The binder covers a compact surface of the target, a transcriptional regulator of the ArsR family from the Stenosarchaea group, whose sequence here may be a single domain. That surface is built from helical segments and a short loop, and it mixes greasy side chains with lysines, an aromatic ring and several polar groups. ArsR-family proteins are typically DNA-binding repressors, many of them responsive to metal ions. Structures and binding effects alike are computed here; none is measured.

The target sequence is: MYNETDISNRENSHKGIEDMPPSAKLVYKVLEYRGFLTPKEIARESQLPPRTVRYALSRLKGGNFLMEKFCFRDARQILYGVKDNGTARAAASGQNT
The starting design, a minibinder of 63 residues, is: SPILSKEIRRLLETLKKAYERRDWRLYARVRRILKRKIKENPKFRRFEELMIEVIEEELEKNQ

In silico complex, binder last:
């Protein structure tokens, strides 16, 4: 008897960025375009309310999509950026010089 | 350069206001205009499409 499990077992969905809520995907896109930003800067760029930005960041952090840095100029602020898959050298450095 | 043009930003604000006032005819008209203008600027198309999805999801949650 043949086993049909693999075709119908689509529950094993990929936990990628496309599975996130729209607000989280939007914030991720902002960070792709801009690099590291504070939550206030993210809210400005995305036009999302601050609470929605906090929610989106929480979801992205739980999914391991983010890196965090402390802002040296103001240590009370956290900068958020997208996690680097080893492609940053090609995308970030080669474009503008 | 900015991700959102001034024009798109203004249309999104109008979309939110139309929903808040339950002006569904204005809402539908602005949404249609937004979709057309997003197609005209493909560089940020995905970002702008997500903006609309976020607004509509928040609107559903507040019902």
């Amino acid at each position: 008897m043949y086993n049909e499990t693999d075709i119908s077992n689509r529950e094993n969905s990929h936990k990628g960025i496309e599975d996130m809520p729209p607000s989280a995907k939007l914030v991720y896109k902002v960070l792709e375009y801009r690099g590291f930003l504070t939550p206030k800067e993210i809210a400005r760029e995305s036009q999302l309310p601050p609470r929605t930005v906090r929610y989106a960041l929480s979801r992205l952090k739980g999914g391991n999509f983010l890196m965090e840095k402390f802002c040296f100029r103001d240590a009370r602020q956290i900068l958020y950026g997208v996690k680097d898959n080893g492609t940053a050298r090609a995308a970030a450095s080669g474009q503008n010089t | 350069s900015p991700i959102l043009s001034k024009e798109i930003r203004r249309l999104l604000e109008t979309l939110k206001k139309a929903y808040e006032r339950r002006d569904w005819r204005l809402y539908a008209r602005v949404r249609r205009i937004l979709k057309r203008k997003i197609k005209e600027n493909p560089k940020f198309r995905r970002f702008e499409e997500l903006m609309i999805e976020v607004i509509e999801e928040e609107l559903e949650k507040n019902q």

On the target, the helical part of the site includes Pro22, Ser23, Lys25, Leu26, Lys29, Val30, Tyr33 and Arg34, and the loop part includes Gln47, Leu48 and Pro49. The binder meets them mainly with its third helix. There Phe47 lies across target Leu26, Lys29, Val30 and Tyr33, with Leu50, Met51 and Val54 continuing along the same face. The N-terminal loop, the first helix and the loop before the third helix add smaller contacts. Each trial starts from the reference, the best design so far, and its edits are carried forward only if the variant is predicted to bind more strongly.

In the first trial, F47Y and L50F are set together against the reference, and the pair is predicted to be weaker. Phe47 and Leu50 are neighbors on the third helix, Leu50 resting on target Lys25 and Leu26. The model gives neither new side chain a reliable placement. Both edits enlarge a side chain in an already filled stretch, so crowding is a possible cause.

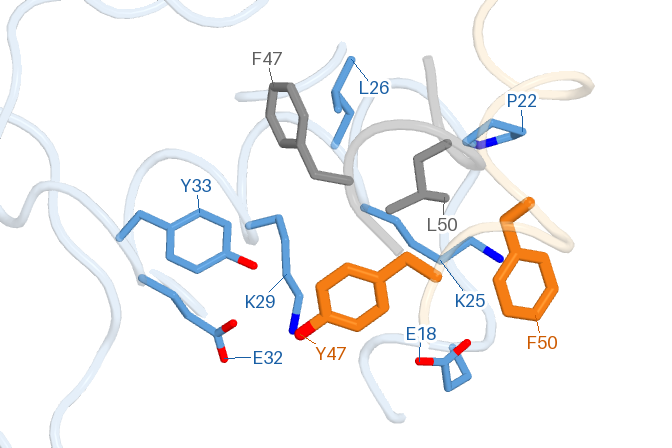
F47Y and L50F, with the variant laid onto the earlier design's pose: old side chains gray, new ones orange, and target residues, including Leu26, Lys29 and Tyr33, blue. Dashes in these pictures mark polar contacts in a single prediction; a bond that most other predictions lack is treated as absent in the text.

The second trial makes the changes R9N and E57I, and the predicted verdict is destabilizing for binding. Arg9, on the first helix, rests against target Gln47; Glu57, late in the third, touches target Pro22. Neither replacement is placed with confidence. The contacts do not show which edit matters, or why.

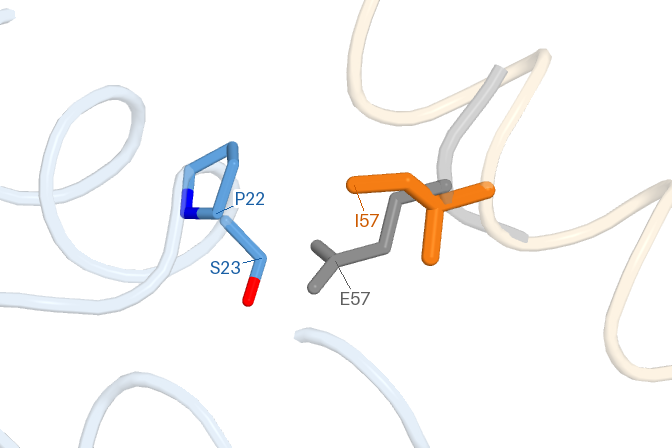
E57I beside target residues Pro22 and Ser23.

The third trial builds an R9D, K43W variant from the reference, and toward the target it is predicted to be the weaker binder. Arg9 again gives up its place beside target Gln47, while Lys43, in the loop before the third helix, bonds to target Tyr33 through its backbone. The new contacts are unresolved. Tryptophan's bulk may disturb that loop, but the two edits are not separated.

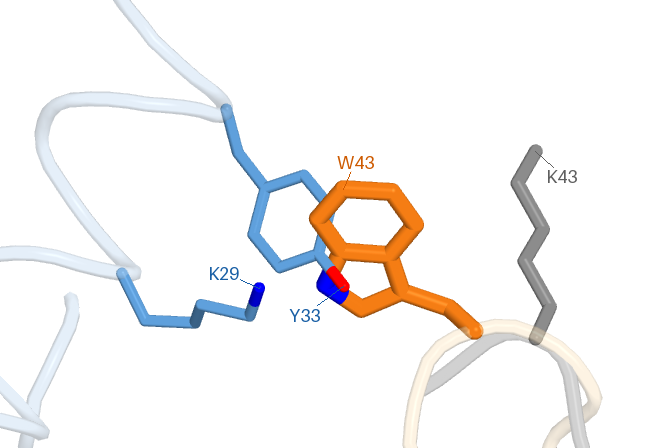
K43W near target residues Lys29 and Tyr33, with the variant laid onto the earlier design's pose.

In the fourth trial, K16R alone is set against the reference, and the two are predicted to be equivalent. Residue 16 sits on the first helix and has no steady target contact as either lysine or arginine. Both side chains are positively charged, which probably explains the small effect. The backbone hydrogen bond from Lys43 to target Tyr33 disappears without a predicted penalty.

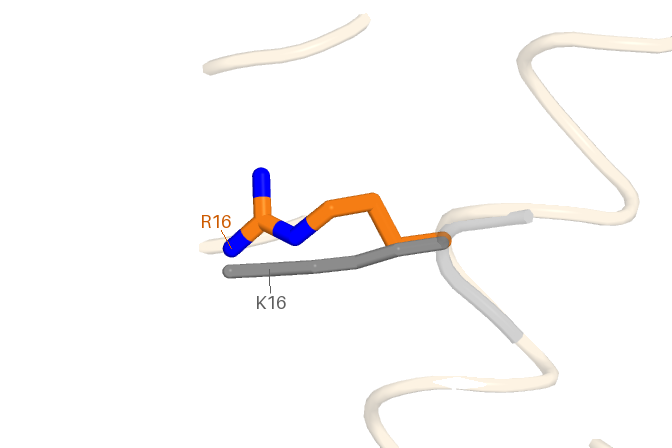
K16R, with the old binder laid onto the new pose; no target residue is close enough to be drawn.

The fifth trial makes the changes R46N and L50V, with a predicted verdict of destabilizing for binding. On the third helix, Arg46 forms a salt bridge with target Glu18 and lies along target Lys29, but it also sits close to the like charge of target Lys25. Leu50 covers target Lys25 and Leu26. Neither new side chain settles reliably. Asparagine is uncharged and valine is smaller than leucine, so the pair may simply offer less to hold on to.

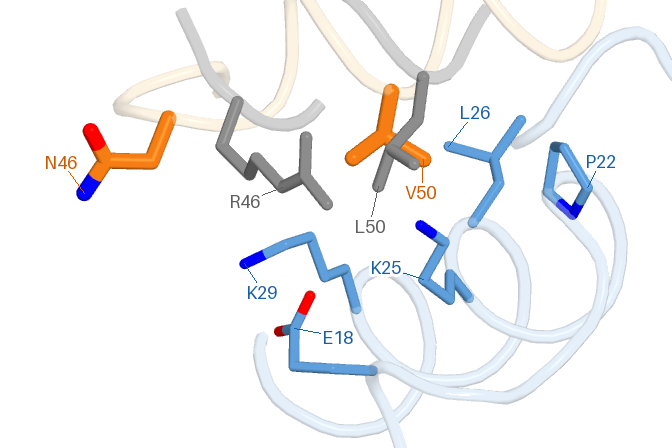
R46N and L50V, with target residues Glu18, Pro22, Lys25, Leu26 and Lys29.

The sixth trial builds a P2D variant from the reference, and it is predicted to be the weaker binder. Pro2, in the N-terminal loop, only grazes target Arg34, and Asp2 has no dependable position. An acid near an arginine might be expected to help, so the contacts do not explain this result.

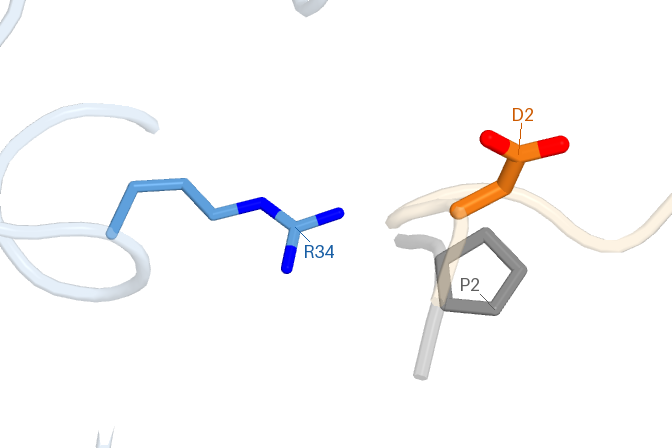
P2D near target residue Arg34.

In the seventh trial, E13N and F47W are set against the reference, and the pair is predicted to be weaker. Glu13, on the first helix, has no steady target contact, whereas Phe47 touches target Leu26, Lys29, Val30 and Tyr33. Neither replacement is confidently placed. Tryptophan is larger than phenylalanine and may not fit the same space, although E13N cannot be excluded as a contributor.

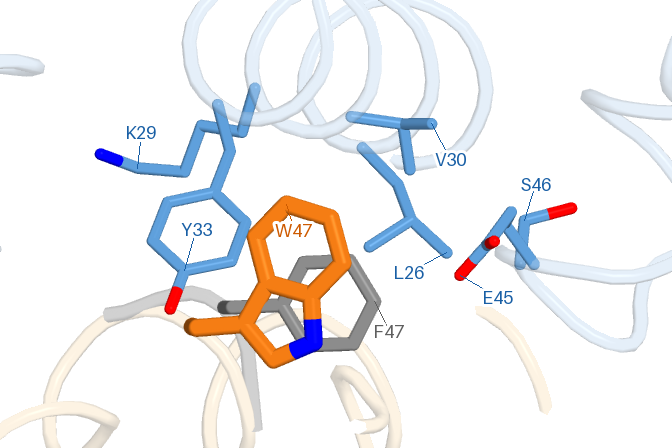
F47W among target residues including Leu26, Lys29, Val30 and Tyr33.

The eighth trial makes the changes E57K and E58V, and the predicted verdict is destabilizing for binding. Both positions lie near the end of the third helix, where Glu57 touches target Pro22 and Glu58 hydrogen-bonds to target Thr52. The model resolves no contact for either new residue. Valine's side chain cannot form a hydrogen bond, which may account for part of the loss.

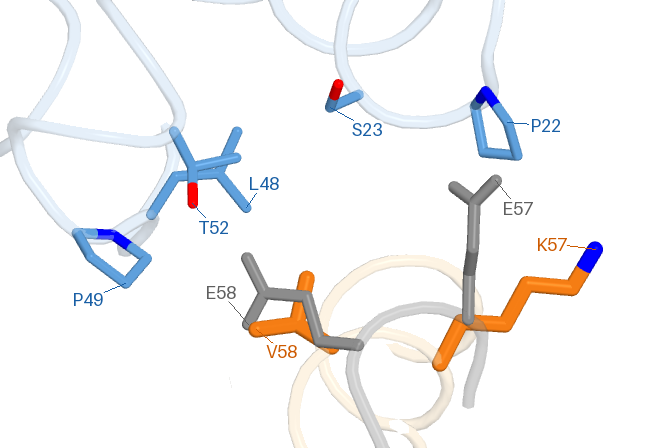
E57K and E58V near target residues Pro22, Ser23, Leu48, Pro49 and Thr52.

The ninth trial builds a Y19F, V54A variant from the reference, and toward the target it is predicted to be the stronger binder. Residue 19, on the first helix, has no steady target contact before or after. On the third helix, Val54 touches target Pro22, Ser23 and Leu26, while Ala54 keeps only Pro22. Glu58 gains contacts with target Pro49 and Thr52, and the Lys43 backbone bond to target Tyr33 is lost. The smaller alanine may let the helix sit more comfortably, but the edits are not separated. Both join the reference.

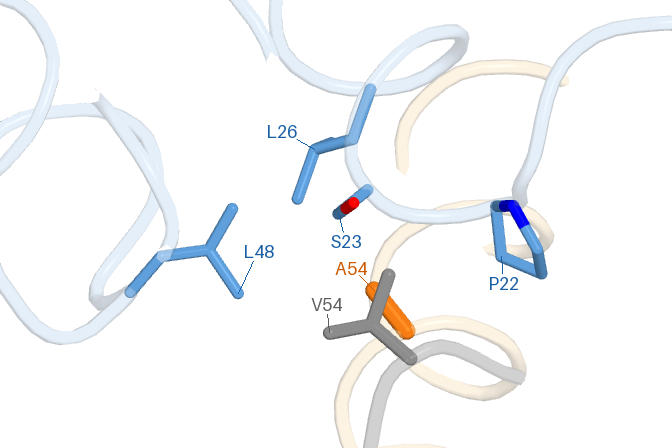
V54A near target residues Pro22, Ser23, Leu26 and Leu48.

In the tenth trial, L4A is set against the new reference and is predicted to be stronger. In this reference Leu4, in the N-terminal loop, has no steady target contact, and Ala4 only brushes target Gln47. Arg9 regains its contact with Gln47, while Ile3 loses target Tyr33 and Phe47 loses target Leu26. This mixed exchange does not explain the gain. L4A is carried forward.

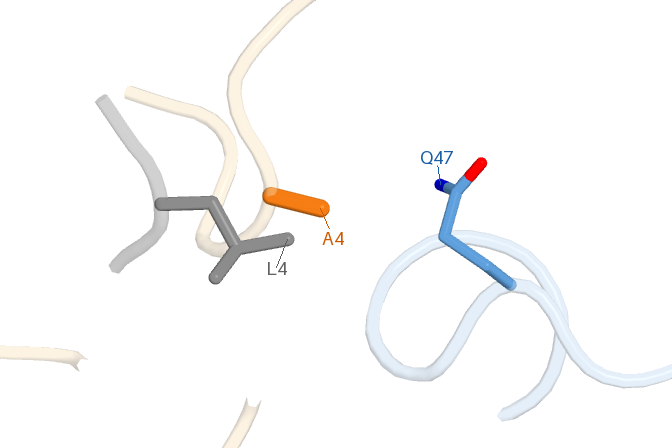
L4A near target residue Gln47.

The eleventh trial makes the single change R46E, and the predicted verdict is strongly stabilizing for binding. Arg46 pairs with target Glu18 but lies close to target Lys25, which shares its charge. Glu46 instead forms a salt bridge with target Lys29 and rests along it. Replacing a positive side chain with a negative one beside two target lysines is a likely reason for the large gain. Elsewhere, Ile3 returns to target Tyr33 and Arg9 gains hydrogen bonds to target Glu45 and Gln47, while Phe44 leaves Tyr33. R46E enters the reference.

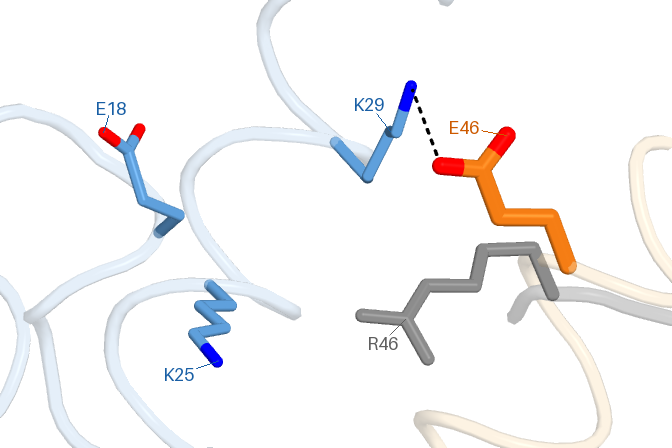
R46E near target residues Glu18, Lys25 and Lys29.

The twelfth trial builds an L50Q variant from the reference, and it is predicted to be the weaker binder. Leu50 covers target Pro22, Lys25 and Leu26. Gln50 still touches Lys25 and Leu26, adds Lys29, and hydrogen-bonds through its side chain to the backbone of Pro22. Even so, a polar group is probably a poor exchange for leucine against this partly greasy surface. Glu46 also loses its packing along Lys29, and Arg9 its backbone bond to target Gln47.

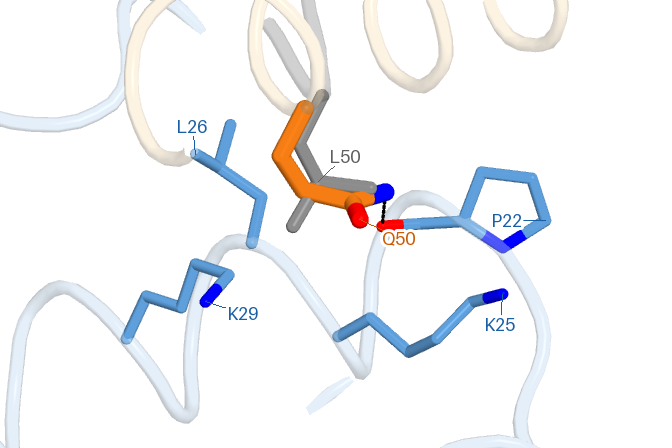
L50Q near target residues Pro22, Lys25, Leu26 and Lys29.

In the thirteenth trial, E13R and K16R are set against the reference, and the pair is predicted to be stronger. Both lie on the first helix. Glu13 gives up a hydrogen bond to target Gln47 and Arg13 finds no steady partner, whereas Arg16 keeps the side-chain bond that Lys16 makes to the Gln47 backbone. Leu12 now meets Gln47, Phe44 meets target Tyr33 and Met51 reaches target Ser46, although Arg9 loses its hydrogen bonds. These new contacts may outweigh the losses. K16R alone is neutral in an earlier reference, which hints at a role for E13R without proving it. Both edits are kept.

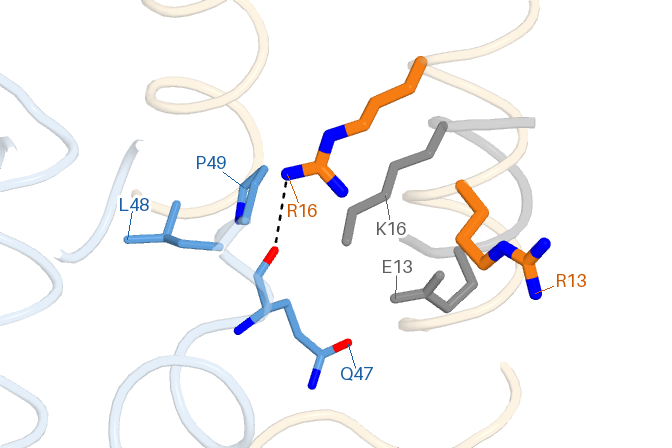
E13R and K16R near target residues Gln47, Leu48 and Pro49.

The fourteenth trial makes the changes E57P and E58R, and the predicted verdict is neutral for binding. Glu57 hydrogen-bonds to target Ser23 through both its backbone and side chain, and Glu58 rests on target Pro49; Pro57 and Arg58 have no steady contacts. Lys61 also lets go of target Tyr55. So many losses would suggest a penalty, and the contacts do not explain its absence.

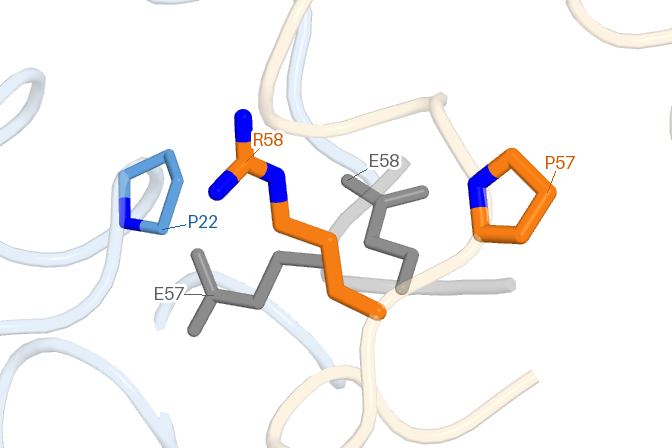
E57P and E58R near target residue Pro22, with the old binder laid onto the new pose.

The fifteenth trial builds an M51Q variant from the reference, and toward the target it is predicted to be by far the weaker binder. Met51, on the third helix, touches target Leu26, Ser46 and Gln47. Gln51 keeps Leu26 and hydrogen-bonds to the Ser46 backbone, but Leu12 leaves Gln47, and Phe44 and Phe47 both leave target Tyr33. The polar side chain probably suits this central position poorly, and one new hydrogen bond does not compensate.

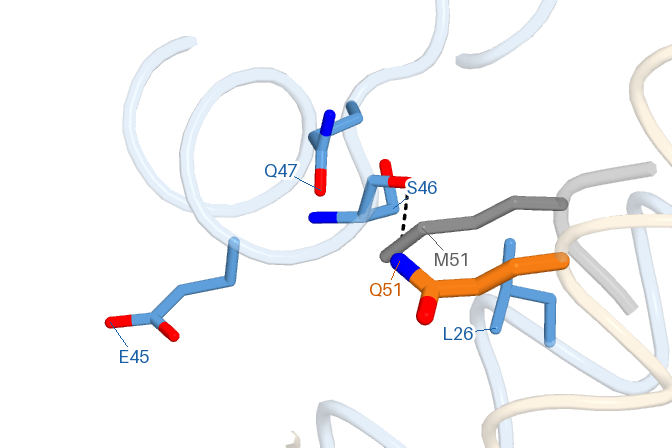
M51Q near target residues Leu26, Glu45, Ser46 and Gln47.

In the sixteenth trial, R9S is set against the reference, and the two are predicted to be equivalent. Arg9 lies against target Gln47, and the much shorter Ser9 hydrogen-bonds to the same residue. One polar contact apparently replaces another.

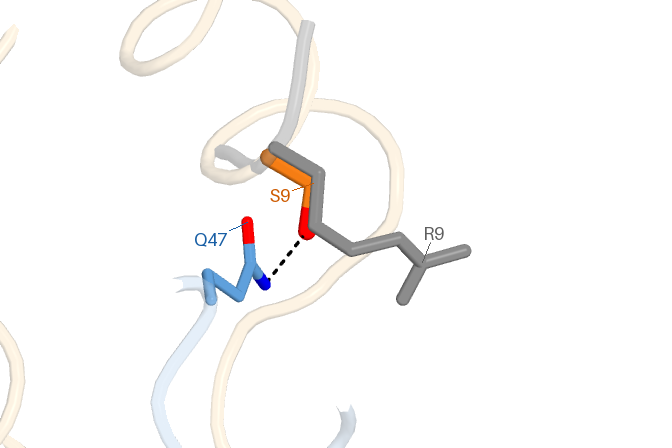
R9S near target residue Gln47.

The seventeenth trial makes the changes F47I and K61A, and the predicted verdict is neutral for binding. Ile47 keeps target Lys29 but loses Leu26, Val30 and Tyr33. Near the end of the third helix, Lys61 gives up its hydrogen bond and packing with target Tyr55, and Leu50 leaves target Pro22. Isoleucine remains greasy, which may soften the change, but the contact losses alone would suggest a worse result.

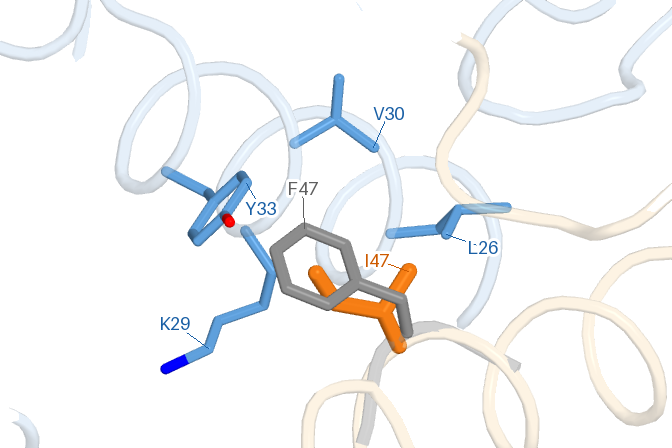
F47I near target residues Leu26, Lys29, Val30 and Tyr33, with the old binder laid onto the new pose.

The eighteenth trial builds an E53Y variant from the reference, and it is predicted to be neither the stronger nor the weaker binder. Glu53, on the third helix, touches target Pro22, and Tyr53 does the same. That shared contact may be why little changes, even though Arg16 loses its bond to the Gln47 backbone.

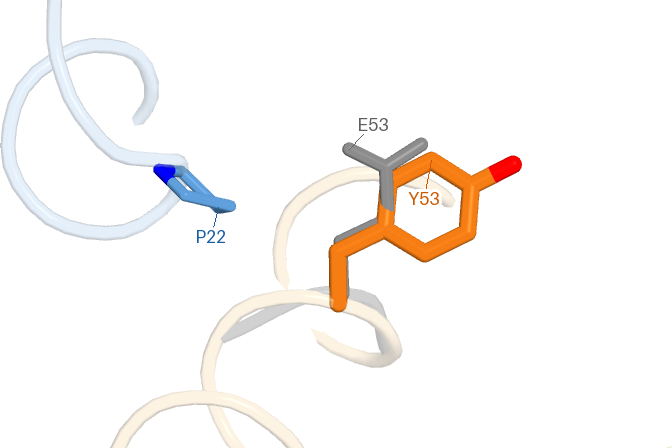
E53Y near target residue Pro22.

In the nineteenth trial, L12F and E53L are set against the reference, and the pair is predicted to be weaker. Leu12, on the first helix, touches target Gln47, but Phe12 has no steady contact. Leu53 still meets target Pro22. The larger ring at position 12 may fit badly, though E53L could also contribute.

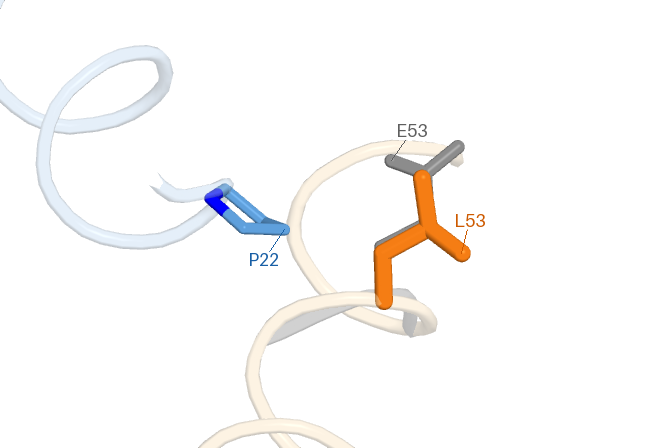
E53L near target residue Pro22.

The best design overall is therefore the reference left by the thirteenth trial, carrying L4A, E13R, K16R, Y19F, R46E and V54A. It is predicted to bind far more strongly than the starting design, and its modelled interface is confident.

The best design is: SPIASKEIRRLLRTLRKAFERRDWRLYARVRRILKRKIKENPKFREFEELMIEAIEEELEKNQ

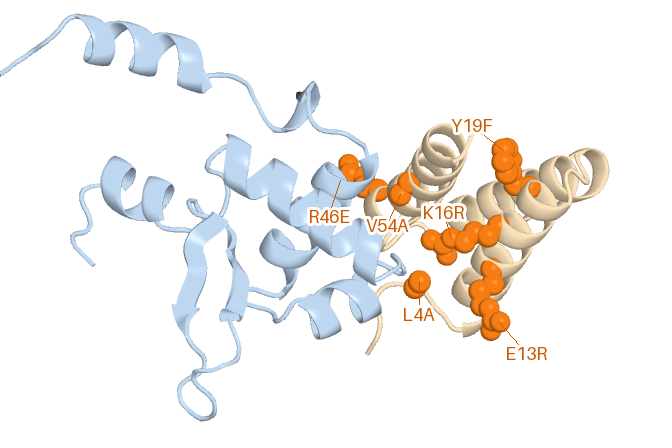
The whole complex, with the target pale blue, the binder pale orange, and the side chains that differ from the start shown as orange spheres.

Taken together, the predictions favor a binder whose third helix carries most of the interface. Positions 50 and 51 want greasy side chains against target Leu26 and its neighbors: glutamine is predicted to cost binding at 50 and far more at 51. Position 47 also faces this patch. Phenylalanine serves well there and isoleucine appears tolerable, while tyrosine and tryptophan appear only in weaker pairs, so caution about them is provisional. Position 46 gives the clearest lesson: near target Lys25 and Lys29, an acid is favored over arginine. Alanine is favored at position 4, and perhaps at 54, where it is tested only alongside Y19F.

Around target Gln47, the first helix contributes through Arg9, Leu12 and Arg16. Serine can replace Arg9 without a predicted loss, and arginine at 13 and 16 is favored as a pair. Position 53 accepts glutamate or tyrosine. The contacts of 57, 58 and 61 look partly dispensable, though E57K with E58V is predicted to be weaker. The edits most clearly to avoid, because each is tested alone, are polar replacements at 50 and 51 and aspartate at position 2. Counting contacts is not enough to predict an outcome here: some gains come with lost contacts, and some losses of contact carry no predicted cost.